# Design review of a minibinder against a BrnT family toxin

The target is a BrnT family toxin from Alphaproteobacteria.

Target sequence: MDDRFDPAKDLANQKKHKLSLAFGDRIFEDDNHLILPTIRIEDEEDRYKVVGVVGEKLFTGVFVWRDDLPRFISVRRSNKGEERAYHSAC

Starting binder sequence: SSKEAKKLADAIGEIINAMEAFQAKEPSPKELEKGLEKFEKMLKNAIKKILPGISPEVLDNFFGDLDGFTFDEFLRLLKRLERLLKQ

Folding the sequences together gives this model.
Amino acid sequence: MDDRFDPAKDLANQKKHKLSLAFGDRIFEDDNHLILPTIRIEDEEDRYKVVGVVGEKLFTGVFVWRDDLPRFISVRRSNKGEERAYHSAC
Amino acid sequence: SSKEAKKLADAIGEIINAMEAFQAKEPSPKELEKGLEKFEKMLKNAIKKILPGISPEVLDNFFGDLDGFTFDEFLRLLKRLERLLKQ
């Protein structure tokens, strides 16, 4: 266990979405995962979303790249727009 | 339209002012979290009122992208949006 995730954000994500931030690693295991840019805050690192299937459901992780590894900020079920993008890419 | 952009910029400016007043009261981390939820809802309601034809999918996508934002990150985003809408 390292400092890949902010403990406060991890706790908040579990409270809000019933998922740990570490669950985001499973989204990347989908060979068909889709990486999209997302909202950029000026003077901050670019944020991305990964959309992928875990089990039979689509999930989205919001992350920044740290040393070529994802540092998740949020992990949740995908919304309709993200699902549409995922299926359109397949 | 230019008219809708101005209305939205004005509404965002009001939300920015409210957020800064809230922050000046030195709220706790829990209070900041609850306040952030309130101000995000205020923005969502303002967008629905000013742009009533906006796709629910577009709105859901935008607010889904804000998931995990801190109070300060959201405040900075609103300031950027206000600037862009005033161009």

All structures and changes in binding described here come from a computational model that judges predicted interfaces, and none is measured.

## Helix 3, helix 4 and the flank of helix 2

The first variant makes three swaps in the binder: E57R, R76K and L77K. On helix 3, E57 rests against target K80 and forms a salt bridge with target R84. On helix 4, R76 pairs with target E44 and L77 lies against target I39. Predicted affinity falls sharply, and the model cannot place the binder reliably. Putting arginine beside the target's positive K80 and R84 could be responsible, as could putting a charge against its nonpolar I39.

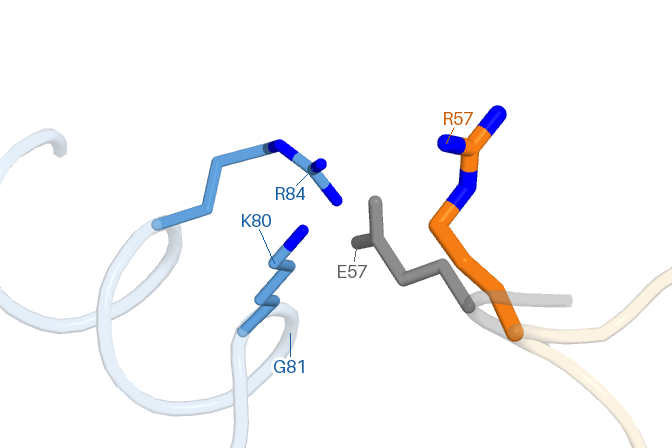
Binder swap E57R is shown near target K80, G81 and R84, with the old side chain gray, the new one orange and target residues blue. Throughout, dashed lines are the polar contacts of just the one model drawn; the discussion ignores those that don't recur across predictions.

K34D, also made in the starting design, reverses the charge of a helix 2 residue that has no lasting contact with the target. The swap is predicted to be neutral and is not kept. D34 finds no partner either, which probably explains the indifference.

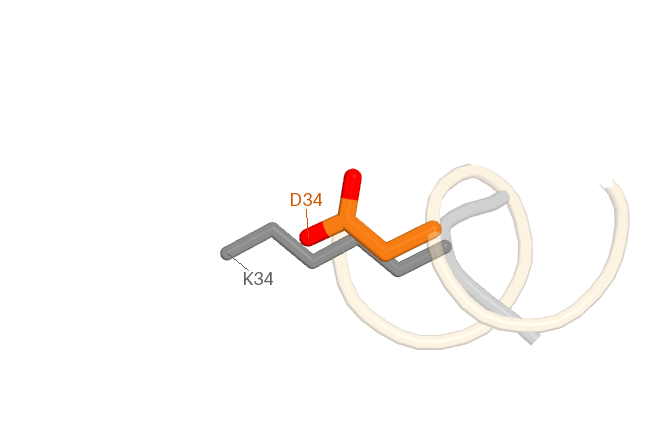
Binder swap K34D is shown, with no target residue near enough to draw.

T70S and L77F come next. T70, in the loop between helices 3 and 4, grazes target K9, while L77 sits against target I39. The variant scores above the start and becomes the parent sequence, the design on which further swaps are made. S70 still only brushes target K9, and F77 keeps the contact with target I39. Nearby, target K9 gains a hydrogen bond to the backbone of binder G68 and a salt bridge with binder E73. A larger nonpolar side chain and a smaller loop residue may seat this region better, but their contributions cannot be separated.

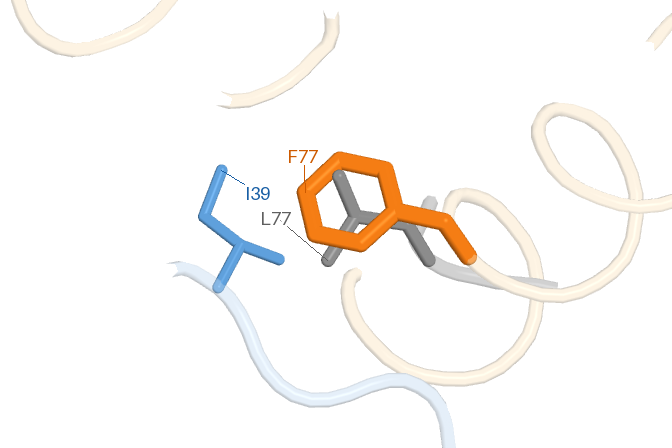
Binder swap L77F is shown beside target I39.

E57Q and E73K alter two acidic binder residues. E57 contacts target K80 and R84, while E73 bridges target K9 and R47 and lies near the like charge of target E44. The calculation strongly disfavors the pair and gives no dependable binding geometry. The likely cost is the loss of salt bridges, with K73 now facing positive neighbors. Any attraction to target E44 appears insufficient to compensate.

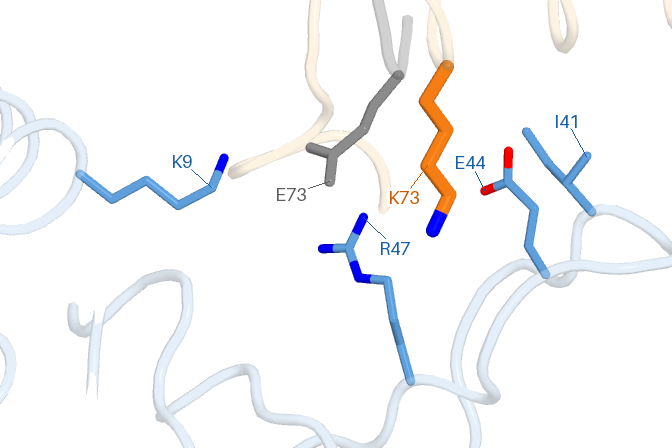
Binder swap E73K is shown among target K9, I41, E44 and R47.

## The end of helix 3 and the adjoining loop

D65K and D67N change the center of the interface. Binder D65 hydrogen-bonds to target T38, leans on target I39 and pairs with target K49, though target E82 is close. Binder D67 forms a salt bridge with target K16 and hydrogen bonds with target H17 and S74. The variant scores far below the parent sequence, and its placement becomes uncertain. Lysine would plausibly repel target K49, while asparagine can make hydrogen bonds but offers target K16 no opposite charge.

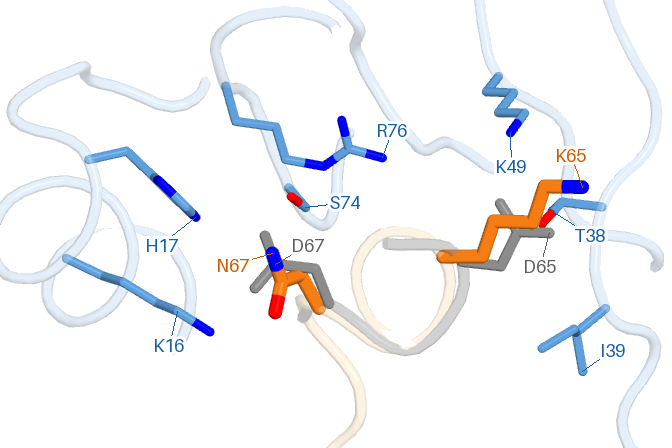
Binder swaps D67N and D65K are laid onto the earlier design's pose, near target K16, H17, T38, I39, K49 and S74.

G68D adds a side chain to the loop glycine whose backbone hydrogen-bonds to target K9. Predicted affinity falls. D68 does find partners, touching target V62, hydrogen-bonding to target S74 and pairing with target R76. However, binder D67 loses its hydrogen bonds to target H17 and S74, and binder G64 loses its backbone bond to target R76. The new aspartate seems to displace a better arrangement, even though the D67 backbone gains a bond to target K16 and binder F69 reaches target I39.

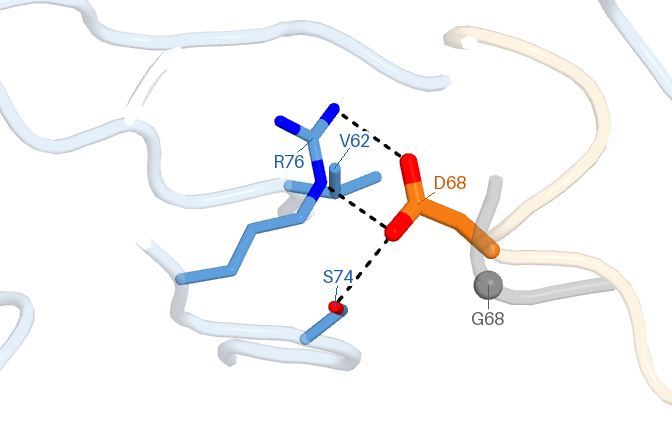
Binder swap G68D is shown with target V62, S74 and R76, with the old binder laid onto the new pose.

The next variant combines F62S with E73K. Binder F62 lies against target I39, and E73 pairs with target K9 and R47. The combination is predicted to be severely deleterious, with no trustworthy model of the complex. Serine probably gives up nonpolar contact, and the charge reversal is again suspect, although neither is tested alone.

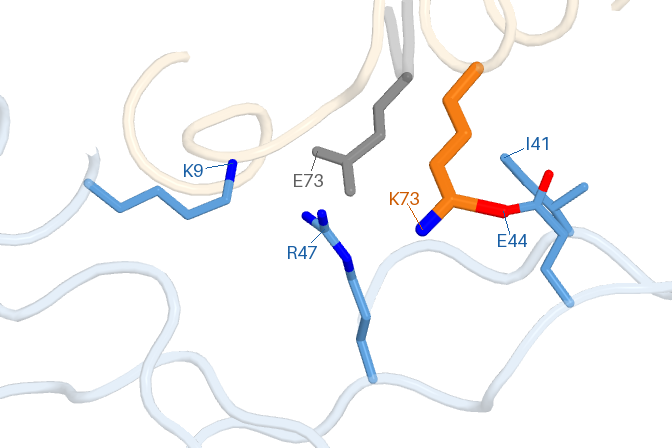
Binder swap E73K is shown with target K9, I41, E44 and R47.

G64Y, F69D and E73L are made together. The G64 backbone bonds to target R76, F69 covers target I41 and R47, and E73 holds its salt bridges to target K9 and R47. This variant underperforms badly in silico, and no convincing docked arrangement emerges. Tyrosine may crowd the glycine site, aspartate is a poor partner for isoleucine, and leucine cannot form salt bridges. Any of these could contribute.

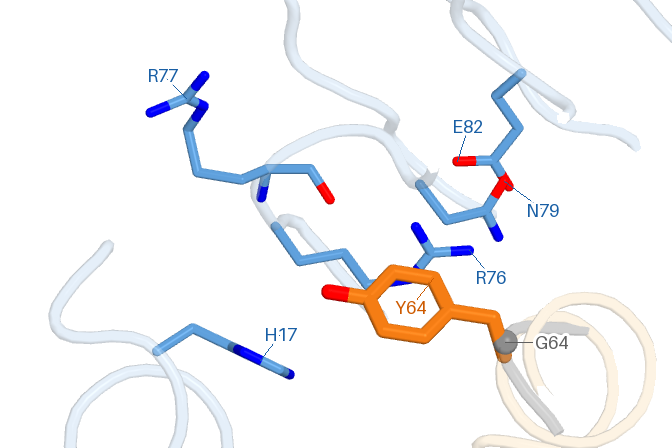
Binder swap G64Y is laid onto the earlier design's pose, near target H17, R76, R77, N79 and E82.

## The face of helix 2

K30E, E33I and K34D all lie on binder helix 2. Neither lysine has a persistent target contact, and E33 only skims target A12 and K15. Predicted affinity rises, and all three swaps enter the parent sequence. E30 and D34 now form salt bridges with target K15, while I33 nestles against target L11 and A12. The helix appears to match this surface, with acids facing the lysine and a branched hydrocarbon facing the nonpolar patch. Since K34D alone is neutral, its salt bridge probably depends on one or both neighboring swaps.

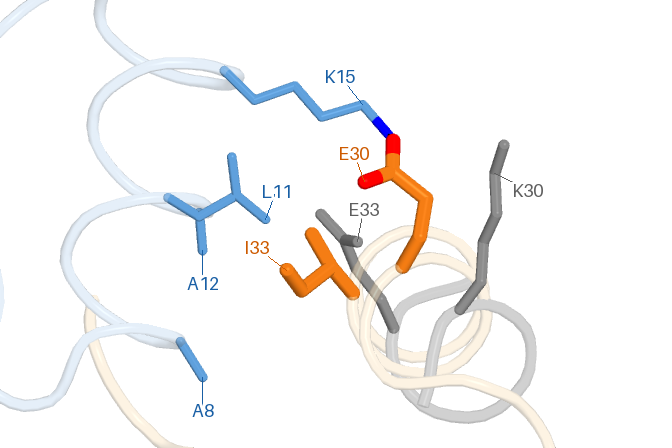
Binder swaps E33I and K30E are shown with target A8, L11, A12 and K15.

## Polar positions along helix 3

E57D shortens the binder acid that pairs with target R84. The variant scores level with the parent sequence and is set aside. D57 retains the salt bridge, suggesting that either length of acid serves. Elsewhere, binder R80 gains contact with target I41, and binder D65 loses its hydrogen bond to target T38.

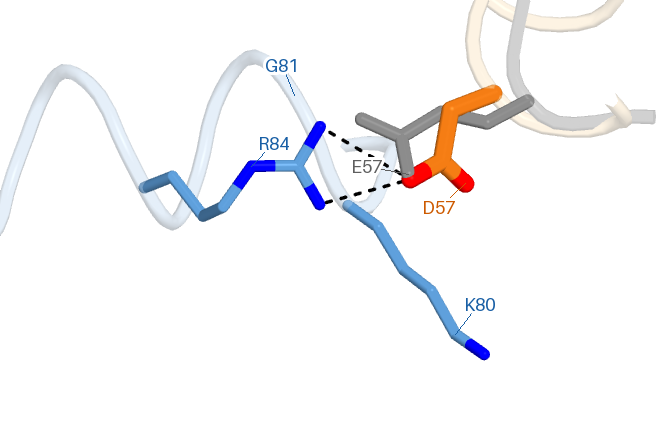
Binder swap E57D is shown near target K80, G81 and R84.

N61D puts a charge where the binder's asparagine now hydrogen-bonds to target N79. Predicted affinity hardly moves, so N61 stays. D61 makes only glancing contact with target N79 and G81, and binder F77 loses a contact with target I41. The asparagine's hydrogen bond apparently contributes little.

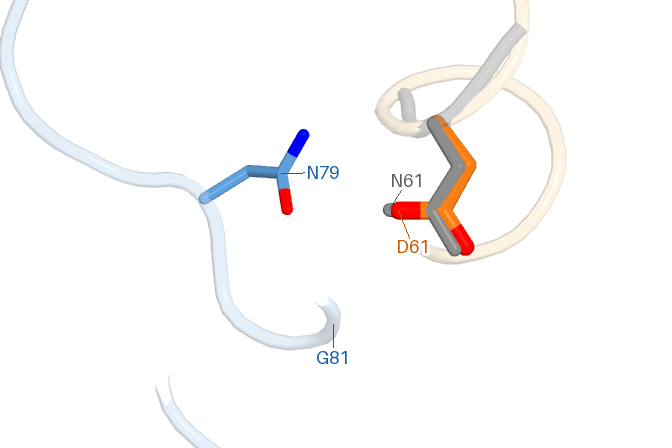
Binder swap N61D is shown beside target N79 and G81.

D65S and D67A place small, uncharged residues at the center. Binder D65 engages target T38, I39 and K49, and binder D67 engages target K16, H17 and S74. The variant is heavily disfavored by the calculation, which no longer settles on a binding mode. No positive charge is introduced this time, so simply losing these polar interactions seems enough. Which aspartate matters more remains unresolved.

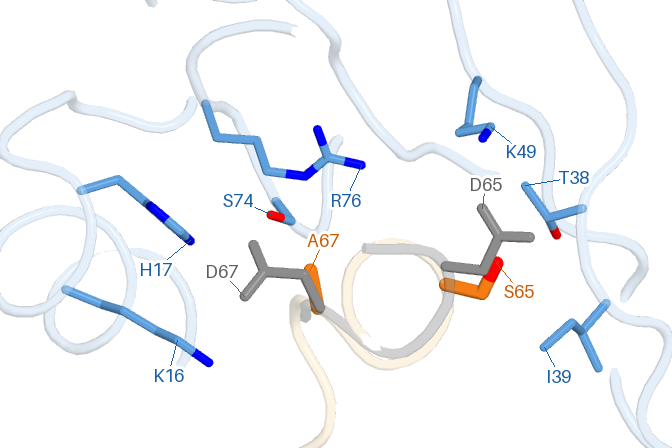
Binder swaps D67A and D65S are shown among target K16, H17, T38, I39, K49 and S74.

## The loop near target R47 and its neighboring helices

F69Y and S70W enlarge adjacent loop residues. F69 rests on target I41 and R47, and S70 lightly touches target K9. The pair is predicted to be neutral and is not carried forward. Y69 keeps the ring's contacts and adds a backbone hydrogen bond to target K9, while W70 lies against target D6 and K9. Among other shifts, binder E73 loses its salt bridge to that lysine, so gains and losses may cancel.

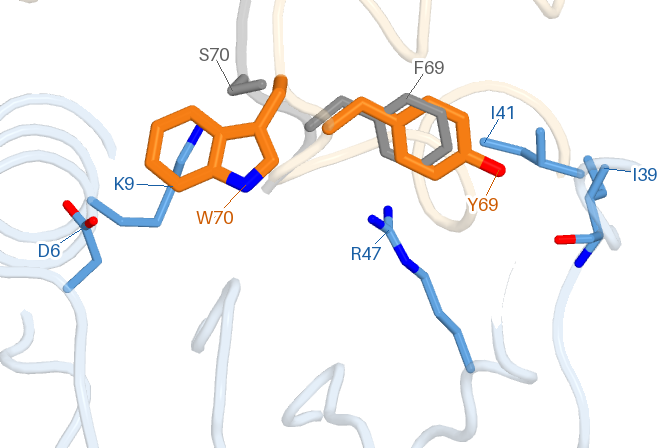
Binder swaps F69Y and S70W are shown with target D6, K9, I39, I41 and R47.

F69H replaces the same phenylalanine, which contacts target I41 and R47, with a smaller, polar ring. Predicted affinity rises sharply, and H69 joins the parent sequence. The histidine both lies against target R47 and hydrogen-bonds to it. Binder D65 trades its hydrogen bond to target T38 for one to the backbone of target I39, and binder R80 reaches target I41. Meanwhile, binder L66 leaves target I39, and binder R76 loses its pairing with target E44. The gain belongs to this one swap, but it could arise from the new hydrogen bond or from a better fit around a smaller residue.

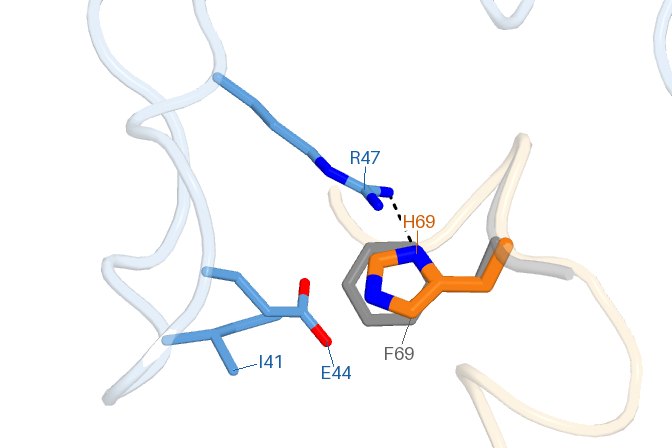
Binder swap F69H is shown near target I41, E44 and R47.

N61D, G64N and R80L follow. In this parent sequence, N61 grazes target N79 and G81, the G64 backbone bonds to target R76, and R80 touches target I41 while pairing with target E44. The variant scores far below its parent. D61 hydrogen-bonds to target N79, but N64 meets target R76 without the backbone bond, and L80 scarcely reaches target I41. Binder F62 and D65 also lose contacts around target T38 and I39. Because N61D is neutral in an earlier background, the glycine and arginine swaps are the likelier causes.

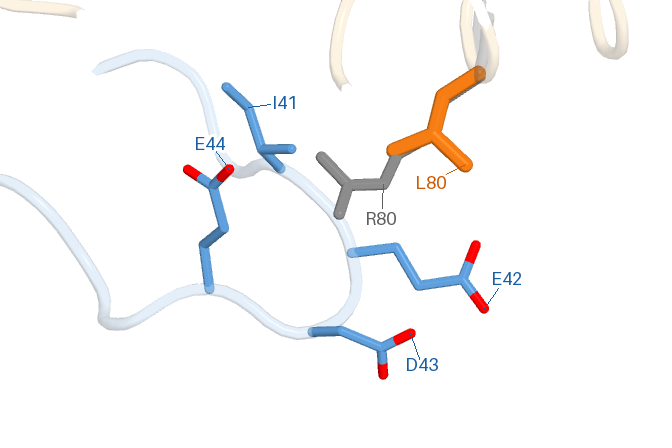
Binder swap R80L is shown with target I41, E42, D43 and E44.

## Helix 2 and the center of the interface

P29L on helix 2 and L66I on helix 3 change residues that currently have no stable target contact. The variant outperforms the parent sequence in silico and replaces it. L29 settles against target A8, while I66 just brushes target R47. Extending the nonpolar face of helix 2 is a plausible explanation, although an effect of removing proline or of reshaping position 66 cannot be excluded.

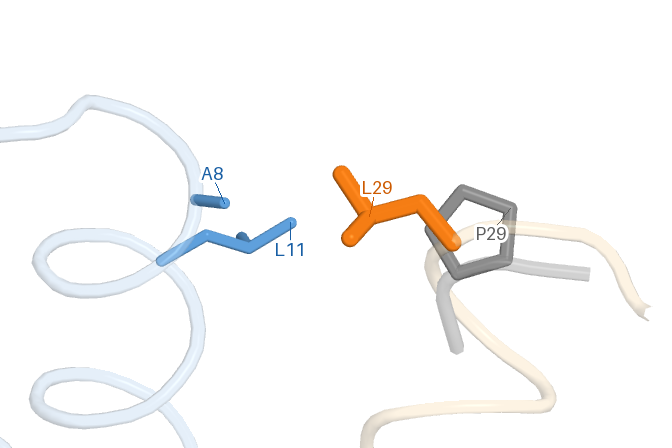
Binder swap P29L is shown beside target A8 and L11.

E37M is paired with H69L. Binder E37 has no regular partner, whereas H69 touches and hydrogen-bonds to target R47. The calculation shows no clear preference, and the parent sequence stands. M37 lies along target K16, L69 contacts target I41, and binder R76 regains its salt bridge with target E44. These contacts may offset the lost hydrogen bond, or position 69 may mainly need something smaller than phenylalanine.

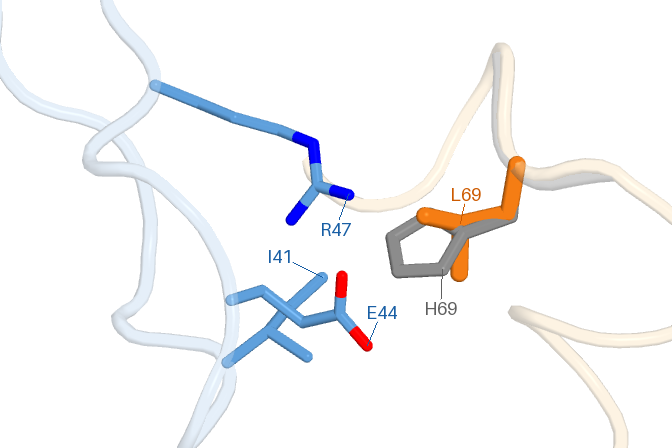
Binder swap H69L is shown with target I41, E44 and R47.

I50V trims a helix 2 residue with no sustained target contact. Predicted affinity is essentially unchanged, and I50 is retained. V50 is likewise unengaged, which probably accounts for the result, although binder E37 picks up a contact with target K16.

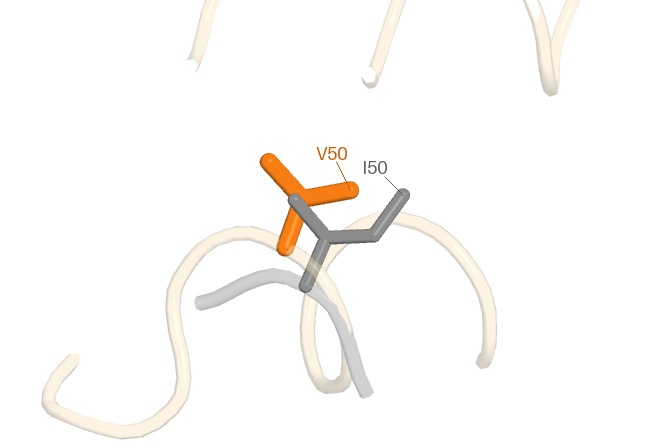
Binder swap I50V is shown, with no target residue within drawing range.

D34L and G64I introduce nonpolar side chains where binder D34 pairs with target K15 and the G64 backbone bonds to target R76. The combination is predicted to be strongly deleterious. L34 loses touch with the target, and I64 presses against target R76 and N79 without the backbone bond. New contacts from binder E30 to target K15 and from binder D60 to target N79 do not appear to compensate. Crowding at position 64 would fit the tyrosine and asparagine variants too, but the lost salt bridge may also matter.

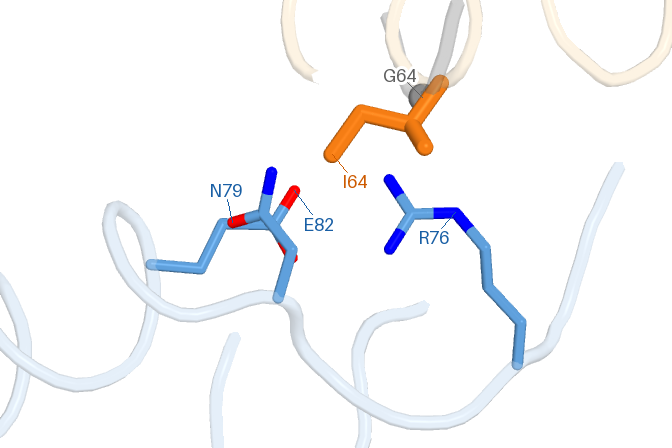
Binder swap G64I is shown near target R76, N79 and E82.

## The whole interface

The best design is the parent sequence established by P29L and L66I, which also carries K30E, E33I, K34D, F69H, T70S and L77F. Its predicted affinity is far above that of the start, and its interface is modelled with confidence.

Final binder sequence: SSKEAKKLADAIGEIINAMEAFQAKEPSLEELIDGLEKFEKMLKNAIKKILPGISPEVLDNFFGDIDGHSFDEFLRFLKRLERLLKQ

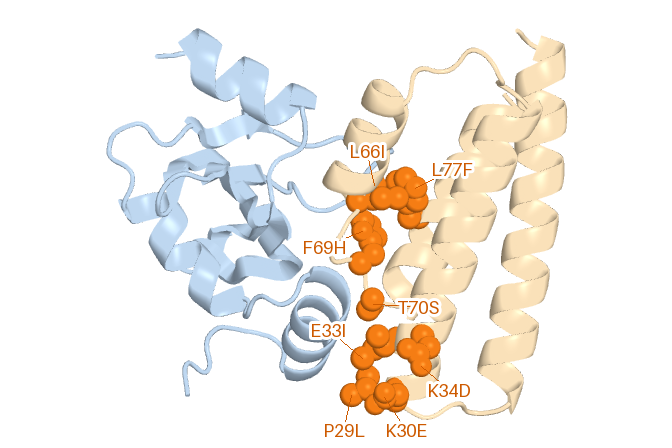
The final complex is shown with the target pale blue, the binder pale orange and the side chains that differ from the start as orange spheres.

At the center, the predictions favor a binder with acids facing the target's basic residues: D65 for target K49, D67 for target K16 and the nearby H17 and S74, and E73 for target K9 and R47. They also favor glycine at binder positions 64 and 68, where the backbone bonds to target R76 and K9. At position 69, histidine is preferred to phenylalanine, and leucine does about as well as histidine when accompanied by E37M.

Around this center, the favored design meets nonpolar patches with nonpolar side chains: L29 on target A8, I33 on target L11 and A12, F62 on target I39, and F77 and L81 on target I41. Complementary charges line the edges, with binder E30 and D34 at target K15, E40 at target K16, either acid at position 57 for target R84, and R80 and R83 at target E44 and E42. Binder positions 50 and 61 tolerate the conservative swaps tried.

The predictions argue against removing or reversing the central acids, making the contacts with target I39 polar, and adding side chains at the two glycines. Apart from G68D, these cautions rest on combined swaps, so the individual costs are uncertain. A new contact appears worthwhile only when the existing polar network around the loop largely survives.